# Mutating a nanobody against a DUF86 protein

The starting design is a nanobody that sits against a mostly helical face of a DUF86 domain-containing protein from Bacteroidales.

Target: MKDDRPYIDHILQAITKIRKYTENLTREEFENDELIQDAVIRNIEIIGEATKNLSKEFRKIHSNVPWRAMSGMRDKLIHDYVGIDFDVVWETIKEDMPILEDALKDL

Starting nanobody: QVQLQESGGGLVQPGGSLRLSCAASGSTSGIIFWGWYRQTPGNQRELVATIGSGGQTKYADSLKGRFTISRENAENTVYLQMNSLKPEDTAIYYCKYYVEGSRGIFSSYWGQGTQVTVSS

The predicted pose of the binder on its target:
């Protein structure tokens, strides 16, 4: 039987890291700190990859979680030939991540 | 896109009750969370309560026990039952919904608001 809990734990850990890395930054500071940007991007990738490894049954049972948006997030936020969409990345970190974290803790 | 219409506001005496309704028109199948927010004069909008598509509720700590958020079984209407109302509950009350985001994780949309006034 496939165990989905390690992947949920990885997602929660990645969210926690993103929030911790950015909790004391302004948006301008984030946009000027390439090291923090890389760390955030890496954890966004971890969230996406861990989401893709969740069983279809688990995702179906918890259909009120936006699994598709989570798995596709890197491609929407980071454009290989254009760069980082800072407006959307910052909004995702500050507004969406707390909501997502809260939803996932109860699973 | 879902359109929201709040109703049920009005003038009520202290200690009274009101039930706010938030009716959705259009397809609601993509809605993840609904929320009620309020805006008191001179302040930013603050969270009152949320309800998820799975029925999970959350309340602002200061309002716990007096306000109850609920959904109709058809999931087209969200209610806020407000009991033991006080003058400080006077505010414009807004419904809000959250869907899966096209750019980020979520997108959200506000209703137009309904006035609640608690005064003798």
């Amino acid at each position: 039987m496939k165990d989905d809990r390690p992947y949920i734990d990885h997602i929660l850990q990645a969210i926690t890291k993103i929030r911790k890395y950015t909790e004391n930054l302004t948006r301008e500071e984030f946009e000027n700190d390439e090291l923090i940007q890389d760390a955030v991007i890496r954890n966004i990738e971890i969230i996406g990859e861990a989401t893709k490894n969740l069983s279809k049954e688990f995702r179906k049972i918890h259909s009120n979680v936006p699994w598709r948006a989570m798995s596709g997030m890197r491609d929407k936020l980071i454009h290989d030939y254009v760069g980082i969409d800072f407006d959307v990345v910052w909004e995702t970190i500050k507004e969406d991540m707390p909501i997502l974290e809260d939803a996932l803790k109860d699973l | 896109q879902v359109q929201l219409q709040e109703s049920g506001g009005g003038l009520v005496q202290p200690g009274g009750s009101l039930r706010l309704s938030c009716a959705a028109s259009g397809s609601t199948s993509g809605i993840i969370f609904w929320g009620w927010y309020r805006q008191t004069p001179g302040n930013q909008r603050e969270l009152v309560a949320t309800i998820g598509s799975g029925g999970q509720t959350k309340y602002a700590d200061s309002l716990k026990g007096r306000f109850t958020i609920s959904r109709e079984n058809a999931e087209n209407t969200v209610y806020l039952q407000m009991n033991s109302l006080k003058p400080e509950d006077t505010a414009i009350y807004y419904c809000k919904y959250y869907v899966e985001g096209s750019r980020g994780i979520f997108s959200s949309y506000w209703g137009q608001g309904t006035q609640v006034t608690v005064s003798s």

CDR3 supplies most of the interface, setting I105 and F106 against a largely hydrophobic patch, with CDR1 and CDR2 alongside. Numbering is sequential along each chain, and residues belong to the nanobody unless marked as the target's. All structures and outcomes here are a model's predictions, plausible but untested by experiment.

Each mutant is built from the best design so far, the incumbent, and compared with it.

## F106R

F106 rests against target P66, D96, I99 and L100. Is arginine here a help, a hindrance or neither?

Prediction: A major hindrance. No reliable pose emerges, probably because a charge suits this greasy patch poorly.

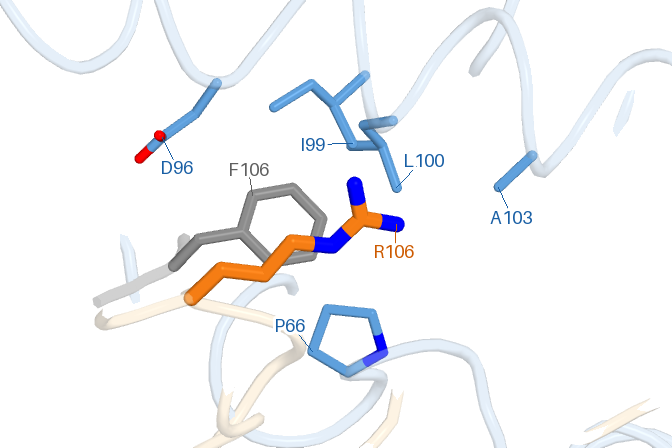
F106R overlaid on the earlier pose, with the old side chain gray, the new one orange, and target residues including P66, I99 and L100 blue. Dashes in these pictures mark polar contacts in a single prediction; some don't hold up in repeat predictions, and the text doesn't count them.

## G104Y

G104 in CDR3 grazes target A69, V88, T92 and D96. Is the tyrosine mutant worse at binding?

Prediction: Yes, it is worse. Its placement becomes uncertain, perhaps because the rigid ring fits awkwardly.

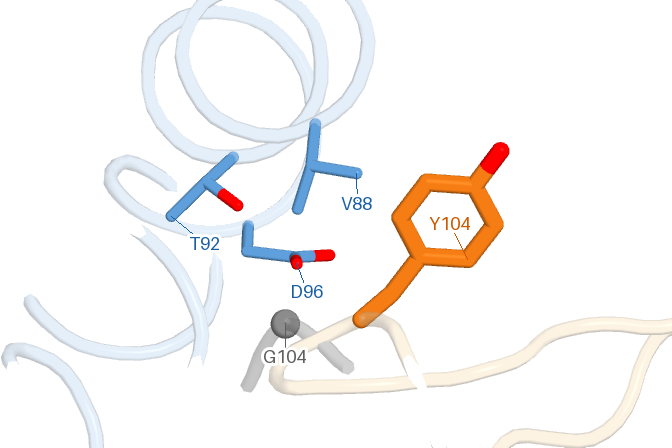
G104Y beside target V88, T92 and D96.

## Y98W

Y98 in CDR3 leans on target I99. Is binding preserved with tryptophan?

Prediction: Yes, essentially preserved. The larger ring also meets target I99, and the incumbent keeps its tyrosine.

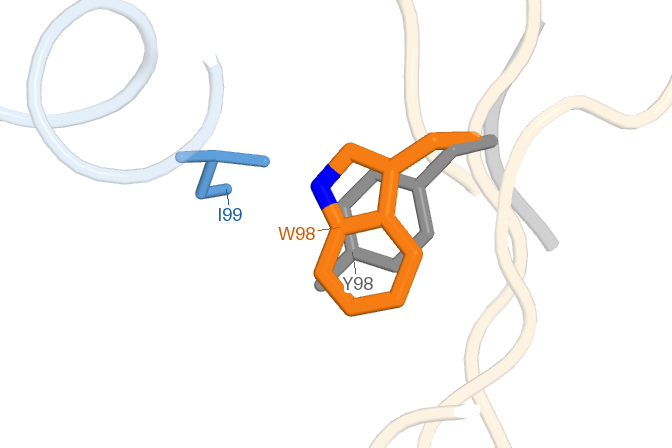
Y98W beside target I99.

## Y98L

Does replacing that same tyrosine with leucine help, hinder or do neither?

Prediction: It hinders. The model finds no convincing pose, suggesting that hydrophobicity alone cannot replace a ring here.

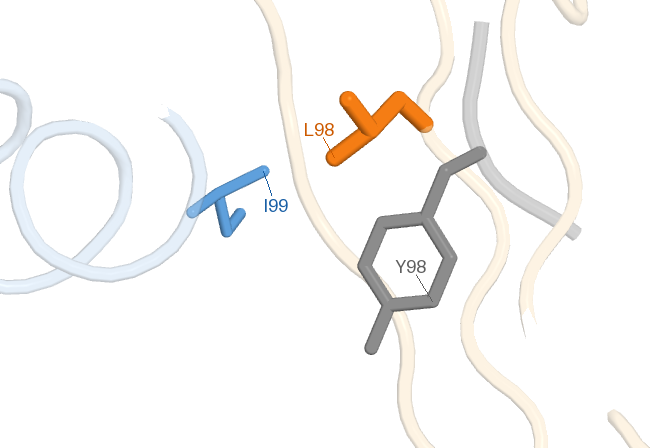
Y98L beside target I99.

## G104K/I105S

G104 skims the surface, while I105 nestles among target M73, T92, D96, M97 and L100. Is a lysine and serine pair worse?

Prediction: Yes, it is worse. The pose is unsettled. Losing hydrophobic bulk at 105 is a plausible cause, though the mutations cannot be separated.

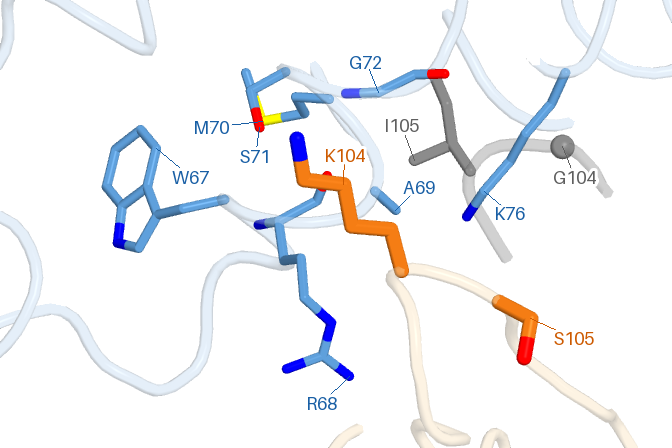
G104K/I105S overlaid on the earlier pose, near target A69, M70 and K76.

## E100R

E100 in CDR3 touches target P66, forms a salt bridge with target R68 and hydrogen-bonds to the backbone of target A69. Does binding survive a charge reversal?

Prediction: It is reduced. No dependable pose remains, and repulsion from target R68 may be why.

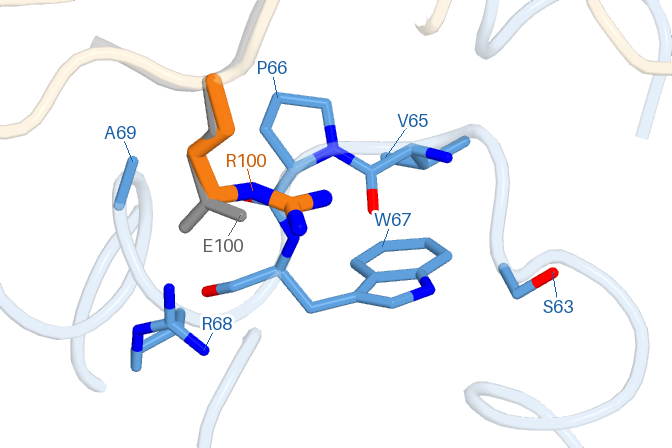
E100R overlaid on the earlier pose, near target P66, R68 and A69.

## I105T

I105 lies against target M73, M97 and L100. What is the verdict on threonine?

Prediction: A major hindrance. The model cannot place this mutant confidently. Threonine is smaller and more polar, a likely mismatch for these oily neighbors.

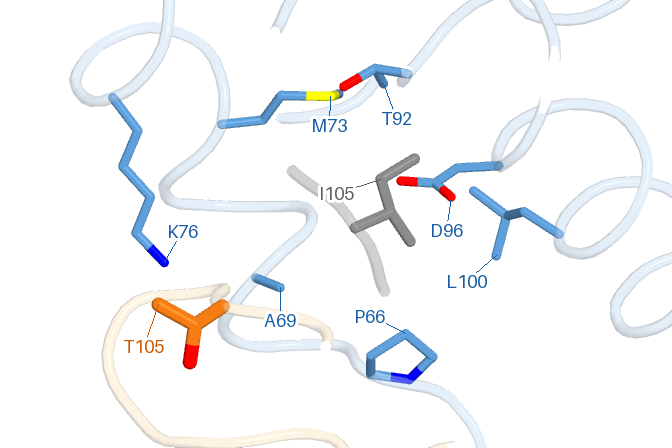
I105T overlaid on the earlier pose, near target M73, T92 and L100.

## I105L

Leucine shifts the branch point of I105, in that same methionine-lined pocket. Is this mutant worse than the incumbent?

Prediction: No, it is far better, and becomes the incumbent. L105 adds target A69 and M70, drops target M97 and keeps its backbone hydrogen bond to target D96. Elsewhere, S53 gains a hydrogen bond to target S63, and E100 stops packing against target A69. Leucine's shape probably fits the pocket better.

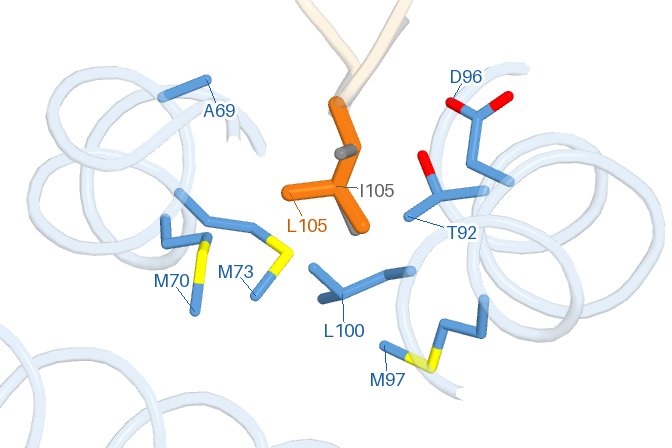
I105L among target A69, M70, M73 and L100.

## G54N/F106Y

G54 in CDR2 brushes target S63, and F106 covers target P66, D96, I99 and L100. Is binding preserved with asparagine and tyrosine?

Prediction: Preserved and improved, so both carry forward. N54 packs against target N64 and hydrogen-bonds to it and to the backbone of target I61. Y106 keeps the old ring's contacts. The new bonds may explain the gain, but neither mutation is tested alone.

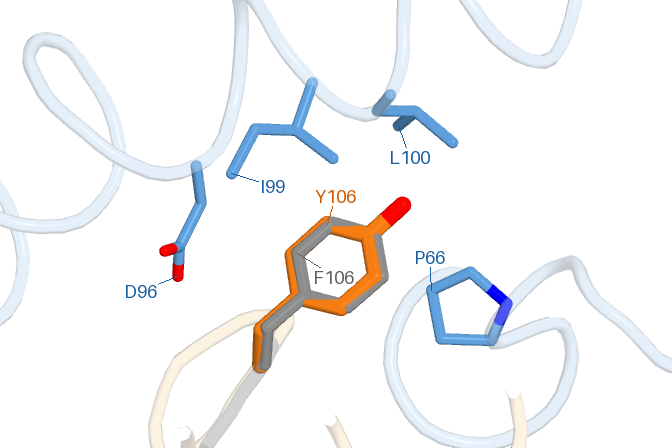
F106Y against target P66, D96, I99 and L100.

## G104R

G104 makes only glancing contact around target T92 and D96. Is arginine a help, a hindrance or neither?

Prediction: A help, and it joins the incumbent. R104 forms salt bridges with target E91, E95 and D96. A long, flexible cation seems to suit this acidic stretch of helix in a way tyrosine does not.

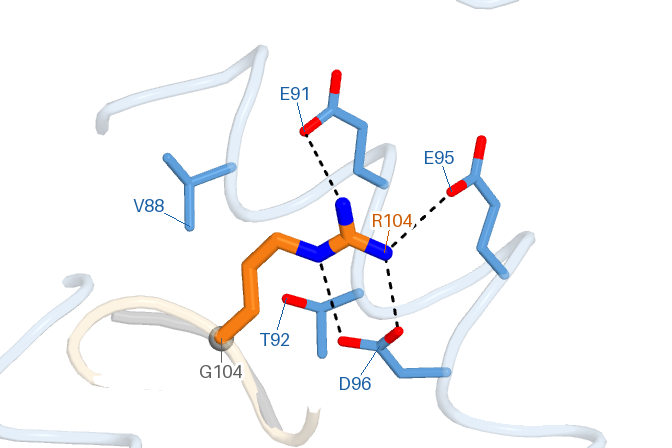
G104R beside target E91, E95 and D96.

## S53Q/K58E

In CDR2, S53 hydrogen-bonds to target S63, and K58 pairs with target D102 and D106. Is the mutant with glutamine and glutamate worse?

Prediction: Yes, far worse. Q53 only grazes target S63 and N64, while E58 puts a negative charge near target D106. Lost bonds and repulsion may both contribute.

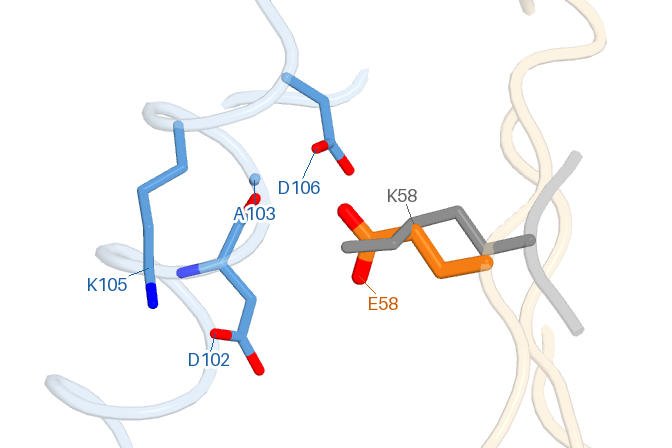
K58E near target D102 and D106.

## N54Q/E100Y

N54 hydrogen-bonds to target N64, and E100 to the backbone of target R68 and A69. Is binding preserved with glutamine and tyrosine?

Prediction: No, it is greatly reduced. Those bonds disappear, although Y100 touches target P66 and bonds to the backbone of target S63. S53 loses its own bond to that backbone, and I32 leaves target P66. The larger side chains may disturb a close polar fit.

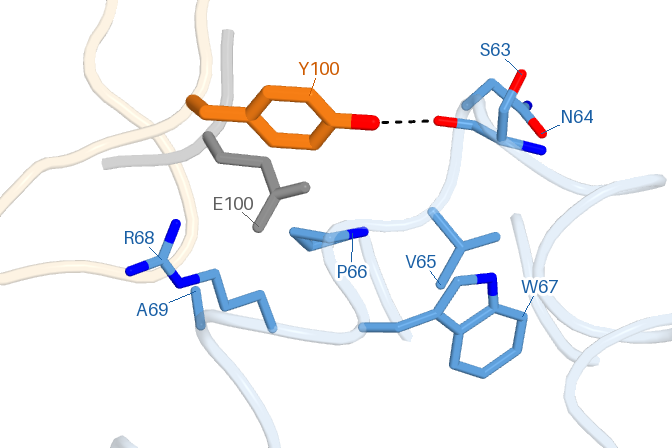
E100Y beside target S63, P66, R68 and A69.

## Y98V/R104K

Y98 now only brushes target I99, while R104 bridges target E91, E95 and D96. Do valine and lysine help or hinder?

Prediction: They hinder badly. V98 has no lasting contact, K104 lacks the salt bridge to target D96, and K58 loses its bond to the backbone of target D102. Both the missing ring and lysine's smaller charged group could matter.

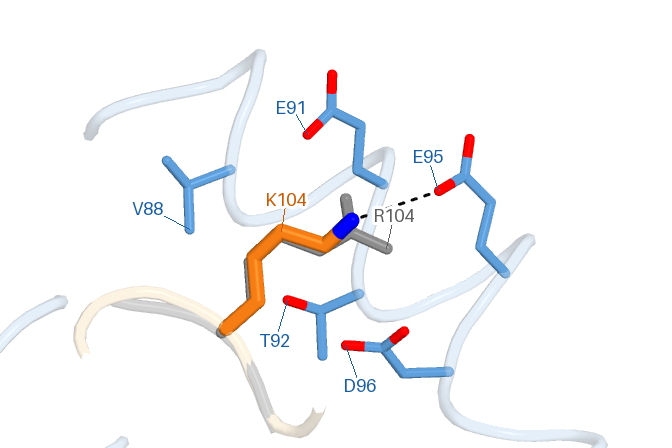
R104K beside target E91, E95 and D96.

## I32T/R104Y

I32 in CDR1 lies against target N64 and P66, and R104 faces the acidic stretch. Are threonine and tyrosine worse?

Prediction: Yes, far worse. T32 keeps only target N64, and Y104 rests on target V88 and E91 without salt bridges. E100 loses its bond to the backbone of target R68, and L105 leaves target L100. Lost charge pairing is probably part of the cost.

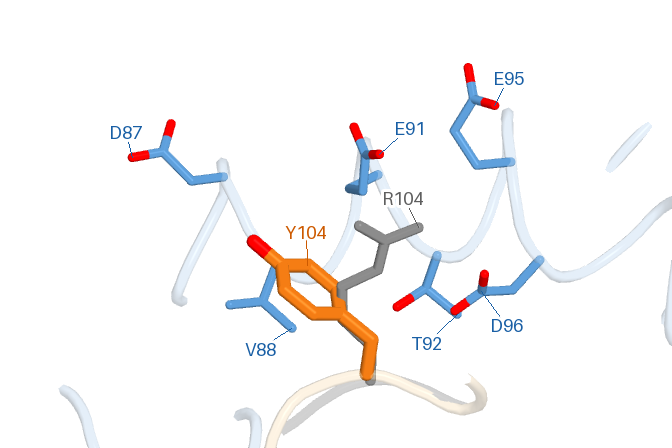
R104Y near target V88, E91, E95 and D96.

## Y98F

Y98 sits lightly on target I99. Is binding preserved without its hydroxyl?

Prediction: Yes, essentially preserved, and the incumbent stays. F98 makes the same faint contact. Aromatic rings seem interchangeable here, though so light a touch does not explain why leucine fares worse.

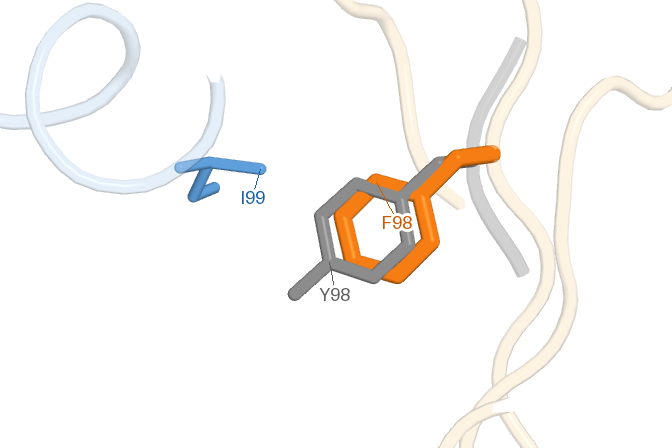
Y98F beside target I99.

## Y106K

Y106 covers target P66, D96, I99 and L100. What is the verdict on lysine?

Prediction: A major hindrance. As with arginine, no trustworthy pose emerges. The patch appears to favor a ring over a positive charge, despite the nearby aspartate.

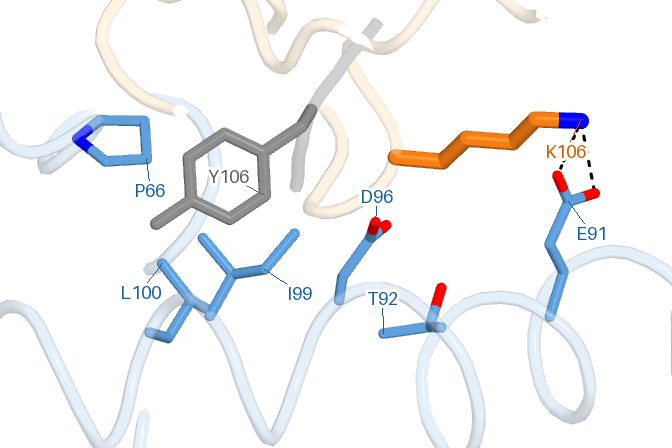
Y106K near target P66, D96, I99 and L100.

## K58W

K58 forms salt bridges with target D102 and D106. Is tryptophan worse?

Prediction: Yes, it is worse. W58 finds no consistent partner, so the lost charge pairs probably go uncompensated.

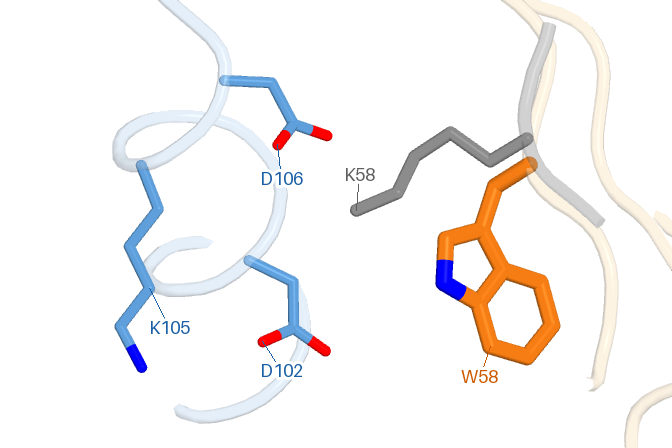
K58W near target D102, K105 and D106.

## F33K/E100L

F33 in CDR1 touches target I99, and E100 bonds to the backbone of target R68 and A69. Is binding preserved with lysine and leucine?

Prediction: No, it is greatly reduced. K33 still meets target I99, and the new leucine touches target P66 but cannot make glutamate's bonds. I32 leaves target P66 and S53 releases target S63. New contacts, from Q56 to target D106 and from L105 to target P66, apparently fail to compensate.

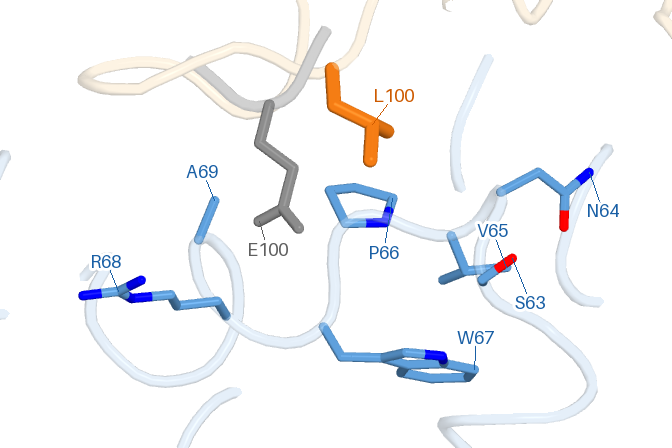
E100L beside target P66, R68 and A69.

## What this target wants

The best design is G54N/G104R/I105L/F106Y. It is predicted to bind far better than the start, with a confidently modelled interface.

Final nanobody: QVQLQESGGGLVQPGGSLRLSCAASGSTSGIIFWGWYRQTPGNQRELVATIGSNGQTKYADSLKGRFTISRENAENTVYLQMNSLKPEDTAIYYCKYYVEGSRRLYSSYWGQGTQVTVSS

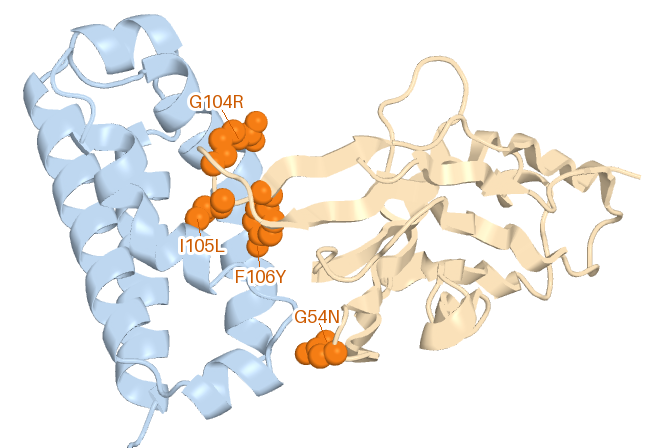
The final complex, with the target pale blue, the nanobody pale orange and the mutated side chains as orange spheres.

The predictions favor a hydrophobic center in CDR3: leucine at 105 among target M70, M73 and L100, and an aromatic ring at 106 across target P66 and I99. Position 98 also does best with a ring.

Around that center, they favor complementary charges, with arginine at 104 facing target E91, E95 and D96, and lysine at 58 facing target D102 and D106. Glutamate at 100 bonds to the target backbone, while short polar residues at 53 and 54 meet target S63 and N64, though the evidence for these last two comes only from double mutants.

The changes to avoid, by these predictions, are small polar residues at 105, positive charges at 100 or 106, tyrosine at 104, aliphatic residues at 98 and losing the positive charge at 58.